The target is 7,8-dihydroneopterin aldolase, with the sequence MPLISRHVFVEGLKVEAAIGVYDYEHGRTQPLIIDADIRIGLHLIKGLKDTLNYEMVGNLARDLIARGHIKLVETLAEDLAEAVLALPQAEEVRIRISKPEALADAERSGCTVVMRK

The starting binder is an antibody Fv, with the sequences VH: EVQLLESGGGLVQPGGSLRLSCAVSGISISRSVMNWVRQAPGKGLEWIGIILPGRLTKYATWAKGRFTISRDNSKNTVYLQMNSLRAEDTAVYYCARMEIIDGTFTGLALWGQGTLVTVSS VL: DIQMTQSPSSVSASVGDRVTITCQSSPSSDYLDVSWYQQKPGKAPKLLIYEASTLYSGVPSRFSGSGSGTDFTLTISSLQPEDFATYYCGGFDTYSLTSTFGGGTKVEIK

A model of the two together, with the target as the first chain:
């Protein structure tokens, strides 16, 4: 029976970031929630190097955040998607980044980007 | 044919700054994984850092804080900004490109010819 | 950062000899890609082997790589005159996206 697609995913990944355009968002960090779904190649998986380690989503996100204050969540989502797609196994990625503290009457709000090679 | 050409080397005083360029022809750098490597006279290779497609960079621990890698996709060029230079930074500086073949990184498949930086009073 | 300890620092050999160069990584990593490079004086390095044992395009089959875990080997099965050069191992950790080189091995004519 043929394998049609293979996805590696992370849901609910929590990170802290200096992000946002408003004055009260500067000089502090806030929580973000990252959801990622990554379509990877259909080659034979024999070991760890043949797949995409989902820990890389958090690692790449923290590296991008460490560069300094980010104005828009859209920028972080697009940068993260591009970084994930630089990994050899990644063919397509869906990134959602949420700001759970942005709206008092919503659980969270944010941006979803989808990018492919 | 893909070619990498470093430039911007020369003589600089201790404490000074210098920006090196790596001009790429024959392929777009927008999807390229690019590296900087140096080699002091008579010494071995020393990795400086990497830039992925986009803006993500990683550095050797000794290079953090003094060296910054960037790219300008419209000029098909990668840069190495070097600050607070010391005599031990005297080296030939190479840019190099990783390839991806069959879903794996190849190491540093393509190298430029290098540019000499001399840090001397 | 991963350390790559390369040995020997030099080898004196004759044409036709089998030459073996080793690298040891520390700490161990499940994500380490080992590559091997050849460099002649005044020239940029050339990639020979990647992923520990995969021959890069255009590299003669007398070059081979082996190893896993922390111990890696470059072998030249029958040394040719054009093989007198300095050889470097390189480690690329695909998890941290960082690289390191070994100290080099100069292969000299006996």
């Amino acid at each position: 029976m043929p394998l049609i697609s293979r996805h590696v995913f992370v849901e609910g990944l929590k990170v802290e970031a200096a992000i946002g355009v408003y004055d009260y968002e500067h000089g502090r960090t806030q929580p973000l929630i990252i959801d990622a779904d990554i379509r990877i190649g259909l080659h034979l998986i024999k070991g760890l190097k043949d797949t995409l380690n989902y820990e890389m989503v958090g690692n790449l996100a923290r590296d991008l955040i460490a560069r300094g204050h980010i104005k828009l969540v859209e920028t972080l989502a697009e940068d993260l998607a591009e970084a994930v797609l630089a990994l050899p196994q990644a063919e397509e990625v869906r990134i959602r980044i949420s700001k759970p503290e942005a709206l008092a009457d919503a659980e969270r709000s944010g941006c979803t980007v989808v990018m492919r090679k | 044919e893909v070619q990498l050409l470093e430039s911007g080397g020369g003589l600089v005083q201790p404490g000074g700054s210098l920006r090196l360029s790596c001009a790429v022809s024959g392929i777009s750098i927008s999807r390229s994984v690019m590296n900087w490597v140096r080699q002091a006279p008579g010494k071995g290779l020393e990795w400086i850092g990497i830039i992925l497609p986009g803006r993500l960079t990683k550095y050797a621990t000794w290079a953090k804080g003094r060296f910054t890698i960037s790219r300008d996709n419209s000029k098909n060029t990668v840069y190495l900004q070097m600050n607070s230079l010391r005599a031990e930074d005297t080296a030939v500086y190479y840019c190099a490109r990783m390839e991806i073949i069959d879903g794996t990184f190849t190491g540093l498949a393509l190298w430029g010819q290098g540019t000499l930086v001399t840090v001397s009073s | 950062d991963i350390q790559m300890t390369q040995s020997p620092s030099s080898v004196s050999a004759s044409v036709g000899d089998r030459v073996t160069i080793t690298c040891q990584s520390s700490p161990s990593s499940d994500y380490l890609d080992v590559s091997w490079y050849q460099q002649k004086p005044g020239k940029a390095p050339k990639l020979l082997i990647y992923e520990a044992s995969t021959l890069y395009s255009g590299v003669p089959s007398r070059f081979s790589g082996s190893g896993s875990g922390t111990d890696f080997t470059l072998t030249i099965s029958s040394l040719q005159p054009e093989d007198f050069a300095t050889y470097y191992c390189g480690g690329f950790d695909t998890y941290s996206l960082t690289s390191t080189f070994g100290g080099g091995t100069k292969v000299e004519i006996k």

Binder residues are marked HC (heavy chain) or LC (light chain) and numbered sequentially along each chain; unmarked residues belong to the target. The heavy chain meets helical residues L60, D63, L64, R67, D79 and A86, and a loop bearing P88 and Q89. The light chain covers L48, K49, N53, E55, M56 and N59. All structures and outcomes here come from computation, and none has been measured in an experiment.

The first variant is HC P53->W/HC T104->K/LC L32->G. The proline rests against A86, the threonine grazes P88, and the leucine's backbone hydrogen-bonds to K49. Computed binding goes down sharply from the starting design. The complex cannot be modelled reliably, so neither new contacts nor a responsible mutation can be identified.

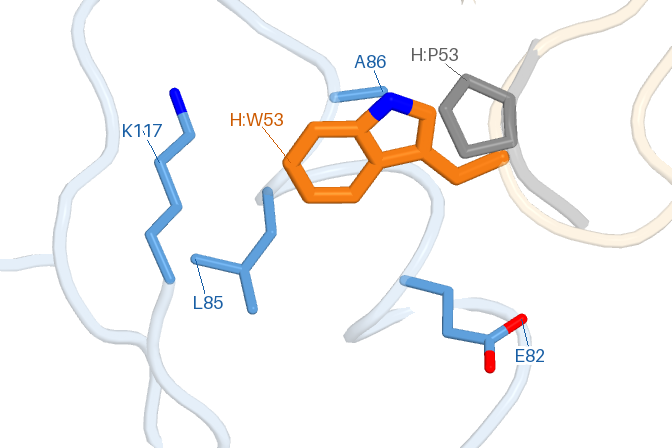
HC P53->W is shown near E82, L85, A86 and K117, with the old side chain gray, the new one orange and target residues blue. The close-ups each come from a single predicted structure, whose polar contacts are dashed; some don't hold up in repeat predictions, and the text doesn't count them.

HC S30->R/HC V33->I alters two CDR-H1 residues that have no lasting contact with the target. Predicted binding is improved, and this becomes the best design so far. The arginine just reaches E82 and the isoleucine brushes A86, while HC L56, HC K58 and HC F105 gain packing on A83, D63 and L87, respectively. Charge complementarity and a closer fit may both contribute, but their shares cannot be separated.

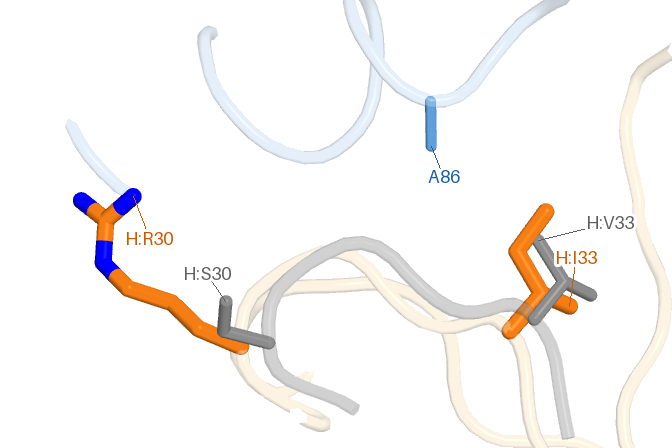
HC S30->R/HC V33->I is shown with target residue A86.

HC R55->G removes a CDR-H2 side chain that forms a salt bridge with D79 but also lies near the like charge of R67. The variant ranks worse. Glycine makes a backbone hydrogen bond to R67, the salt bridge disappears, and HC L56 loses A83. Pairing with D79 seems to be worth more than any relief from repulsion.

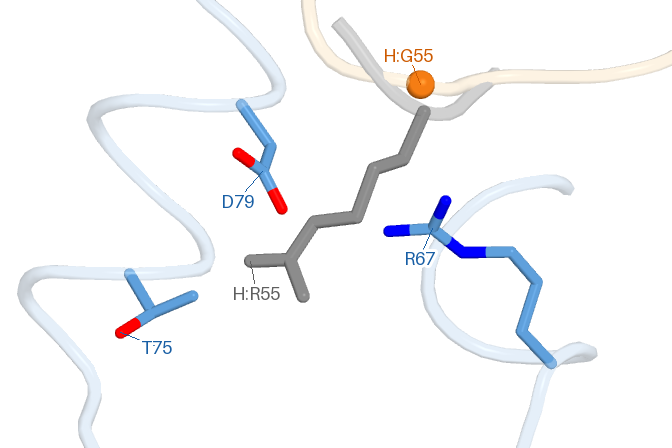
HC R55->G is shown with R67, T75 and D79.

In LC L32->I/LC T94->L, the original leucine binds K49 through its backbone and the threonine only skims M56. Predicted affinity decreases greatly. The backbone bond survives and the new leucine packs against K49, while HC L56 loses A83. These contacts do little to explain so large a drop, though added bulk or branching might disturb the loops around K49.

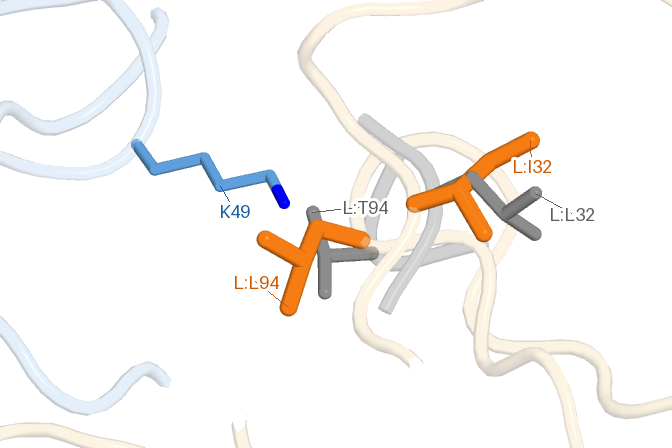
LC L32->I/LC T94->L is shown with K49.

HC F105->Y adds a hydroxyl to a CDR-H3 ring lying against L87 and P88. Predicted binding is essentially unchanged, and the mutation is not kept. Tyrosine stays on P88 and hydrogen-bonds to the backbone of A86, but gives up L87. The gain and the loss may roughly cancel.

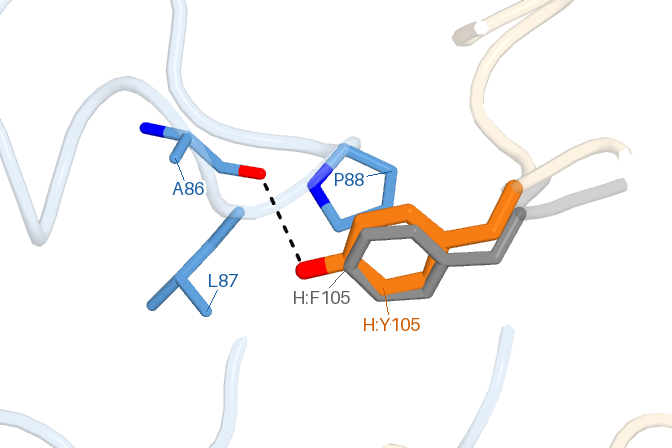
HC F105->Y is shown with A86, L87 and P88.

HC G103->Y places a large side chain in CDR-H3, where glycine offers only a backbone hydrogen bond to Q89. Computed binding goes up, making this the best design so far. The ring lies against G41, H43, P88 and Q89, and the tyrosine hydrogen-bonds to E91. Covering unused surface while supplying a partner for a carboxylate probably outweighs the loss of the backbone bond and of LC Y31's packing on L48.

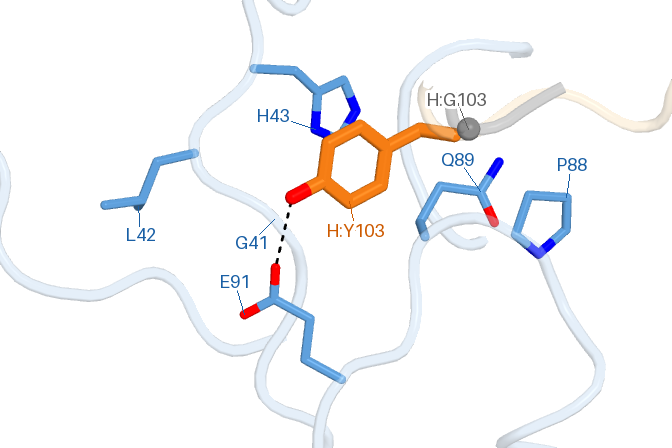
HC G103->Y is shown with G41, H43, P88, Q89 and E91.

HC P53->Q/LC T94->W replaces the proline on A86 and the threonine at the edge of M56. The pair is predicted to be harmful. Glutamine bonds to the backbone of E82 and touches L85 and A86, and tryptophan meets K49 and N53, although HC Y103 loses Q89. The added contacts may fail to repay a loss of proline's rigidity or crowding near K49; either mutation could be responsible.

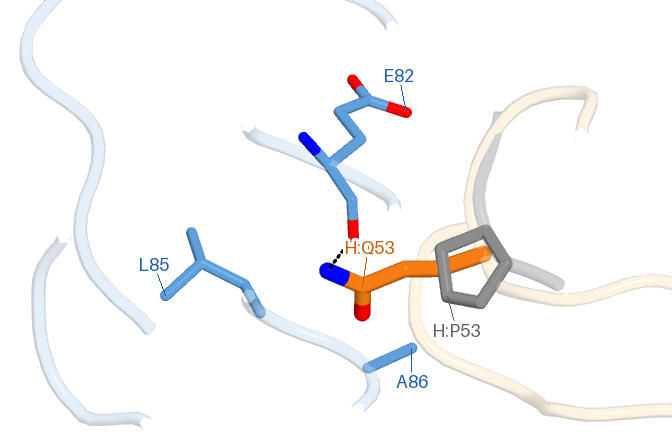
HC P53->Q is shown with E82, L85 and A86.

HC L56->N/HC Y103->F/LC Y95->W changes three well-engaged residues. The leucine sits on L60, D63, L64 and A83, the heavy-chain tyrosine spans the surface from G41 to E91, and the light-chain tyrosine hydrogen-bonds to E55 and N59 while packing on E55 and M56. This variant ranks far worse. Phenylalanine retains only G41 and H43, and tryptophan only M56. Asparagine bonds to the backbone of L60 but puts an amide on a largely nonpolar patch. That mismatch and the missing tyrosine hydroxyls are all plausible causes.

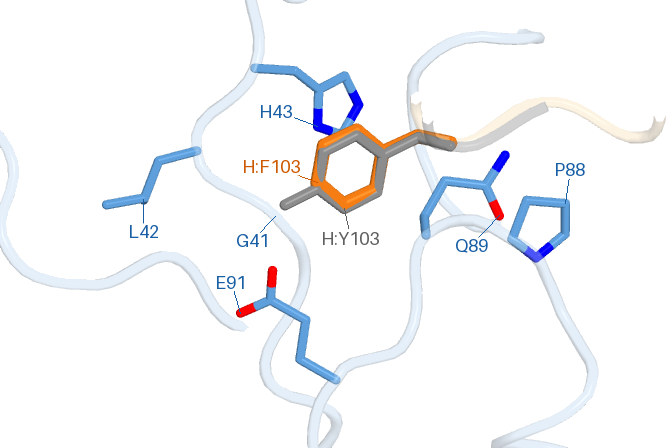
HC Y103->F is shown with G41, H43, P88, Q89 and E91.

LC E51->G deletes a CDR-L2 carboxylate in marginal contact with K49. The mutation is predicted to be harmless, but brings no clear gain and is not adopted. Glycine has no persistent contact, and LC Y31 returns to L48. The glutamate probably matters little, given that LC D33 already pairs with K49.

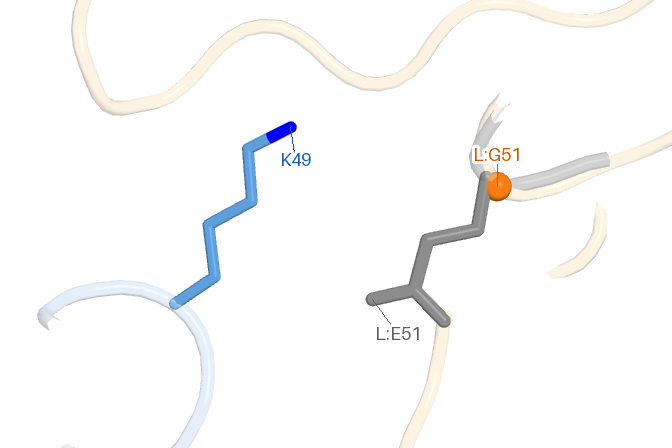
LC E51->G is shown with K49.

In HC R31->Y/LC D30->Y/LC L97->G, the original arginine lightly touches R116 and K117, the aspartate lies against L48, and the leucine packs on M56. Predicted binding is greatly reduced. The light-chain tyrosine still meets L48, but the other two new residues make no stable contact. Heavy-chain contacts with A86, L87 and R67 are also lost. Removing nonpolar cover from M56 is a reasonable suspect, though it is not tested alone.

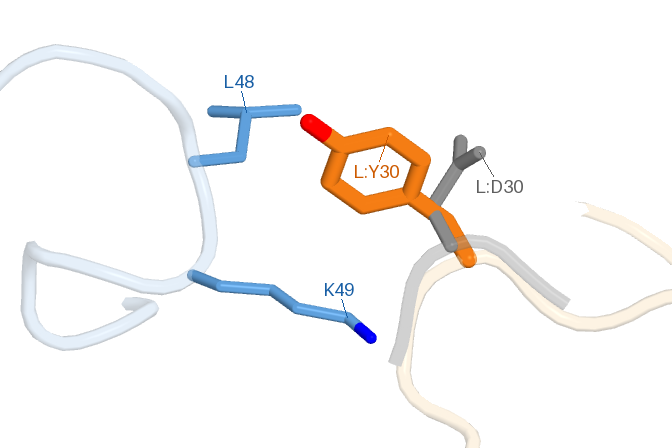
LC D30->Y is shown with L48 and K49.

HC I100->M/HC Y103->M/LC D30->E replaces the isoleucine on P88, the tyrosine that reaches E91, and the aspartate on L48. Computed binding goes down. Both methionines touch P88 and the glutamate keeps L48, but HC M103 loses G41, H43, Q89 and E91, and HC F105 leaves L87. The shrunken footprint at HC 103 is the most visible explanation, although the other mutations may contribute.

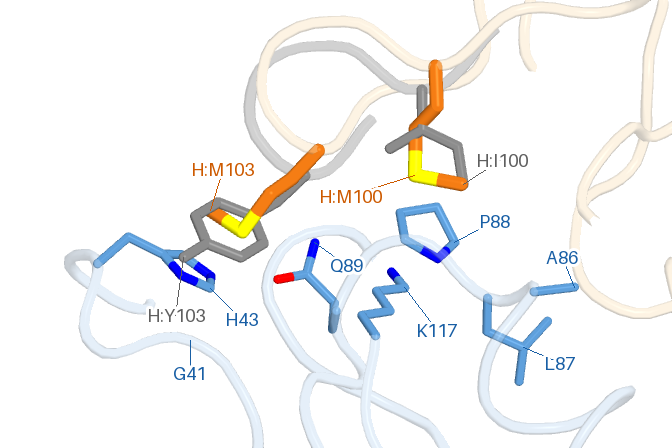
HC I100->M/HC Y103->M is shown with G41, H43, P88 and Q89.

HC S28->T/HC L56->V/HC F105->Y involves a serine with no regular target contact, the leucine on L60, D63, L64 and A83, and the phenylalanine on L87 and P88. Predicted affinity increases, and all three are carried into the new best design so far. Threonine remains uninvolved, valine keeps the leucine's partners except A83, and tyrosine again trades L87 for a bond to the A86 backbone. Elsewhere, HC R31 engages E82 and the backbone of R116, and HC I33 settles on A86. The smaller valine may let the heavy chain seat better, but no mutation can take sole credit; HC F105->Y alone was neutral in an earlier background.

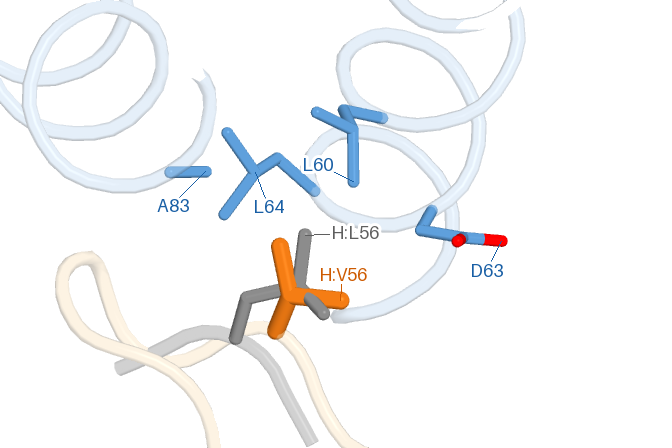
HC L56->V is shown with L60, D63, L64 and A83.

HC Y103->K exchanges the ring that covers G41, H43, P88, Q89 and E91 for a flexible cation. The variant ranks about the same, and tyrosine is retained. Lysine forms a salt bridge with E91, packs on Q89 and hydrogen-bonds to it through the backbone. Charge pairing appears to compensate for lost packing. This suggests that a polar link to E91, which neither phenylalanine nor methionine makes, matters more than aromaticity itself.

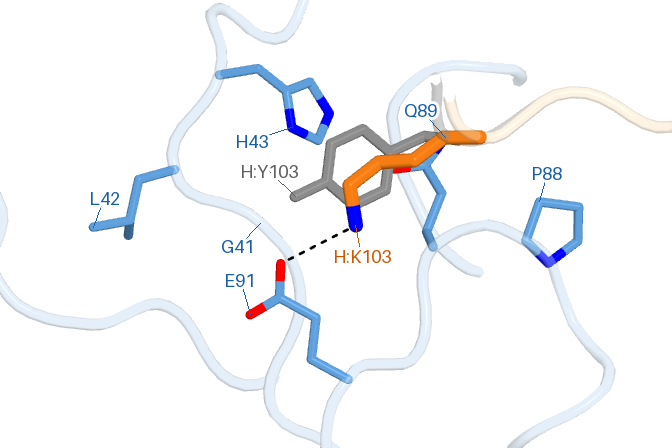
HC Y103->K is shown with G41, H43, P88, Q89 and E91.

HC T104->S trims a methyl group from a residue that grazes P88. Computed binding hardly moves, so threonine stays. Serine makes the same glancing contact, suggesting that the methyl contributes little.

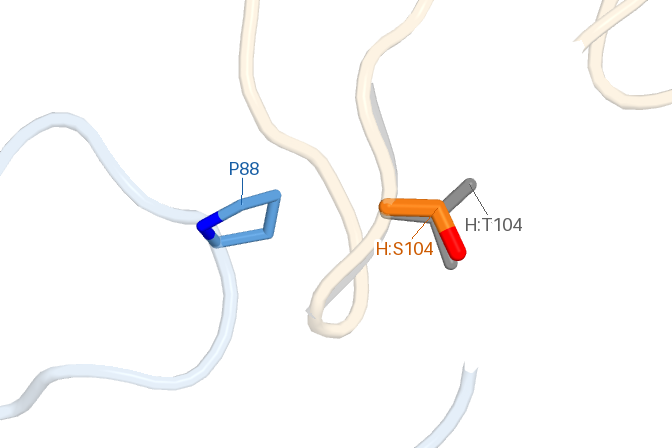
HC T104->S is shown with P88.

HC R31->L replaces the arginine that now forms a salt bridge with E82 and a hydrogen bond to the backbone of R116. Predicted binding is about the same, and the arginine is kept. Leucine has no sustained contact, while the backbone of HC G54 picks up E82. That new bond may compensate, or the arginine's interactions may be too exposed to water to add much.

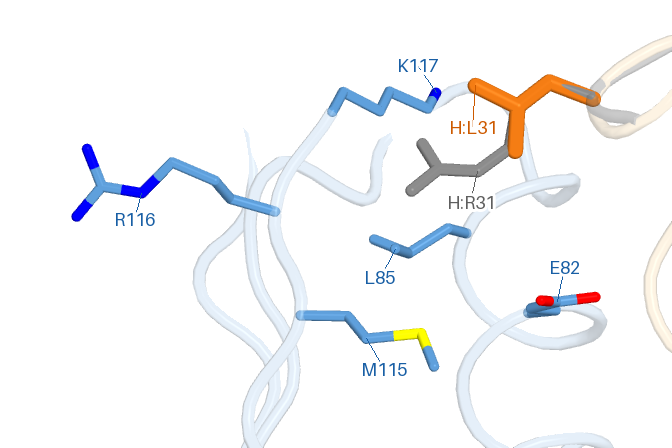
HC R31->L is shown with E82, M115, R116 and K117.

The best design overall carries HC S28->T/HC S30->R/HC V33->I/HC L56->V/HC G103->Y/HC F105->Y, with the light chain unchanged. It ranks far better than the start, and its interface is predicted with confidence.

Its sequences are VH: EVQLLESGGGLVQPGGSLRLSCAVSGITIRRSIMNWVRQAPGKGLEWIGIILPGRVTKYATWAKGRFTISRDNSKNTVYLQMNSLRAEDTAVYYCARMEIIDYTYTGLALWGQGTLVTVSS VL: DIQMTQSPSSVSASVGDRVTITCQSSPSSDYLDVSWYQQKPGKAPKLLIYEASTLYSGVPSRFSGSGSGTDFTLTISSLQPEDFATYYCGGFDTYSLTSTFGGGTKVEIK

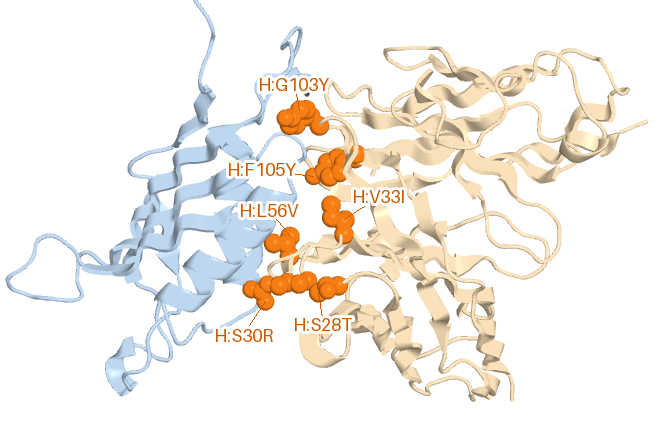
The final complex is shown with the target pale blue, the binder pale orange and the side chains that differ from the start as orange spheres.

Against this target, the predictions favor nonpolar packing flanked by well-placed polar partners. The clearest single-mutation evidence supports arginine at HC 55, paired with D79, and a side chain at HC 103 that reaches E91, either tyrosine or lysine. The best design also puts a compact aliphatic residue at HC 56 on L60 and L64, surrounds A86 with HC I33, HC L52 and HC P53, and covers P88 with HC I100 and either phenylalanine or tyrosine at HC 105. HC R30 and HC K58 supply positive charges for E82 and D63.

On the light chain, the predictions favor keeping LC Y95 for its hydrogen bonds to E55 and N59, LC L97 on M56, and LC L32 and LC D33 at K49, although this rests on contacts and combined mutations. HC 31, HC 104 and LC 51 tolerate the substitutions tried. The changes to avoid are removal of the D79 salt bridge and, less certainly, replacement of HC P53 or LC L32, bulk at LC 94, an amide at HC 56, and loss of the polar groups that reach E91, E55 and N59.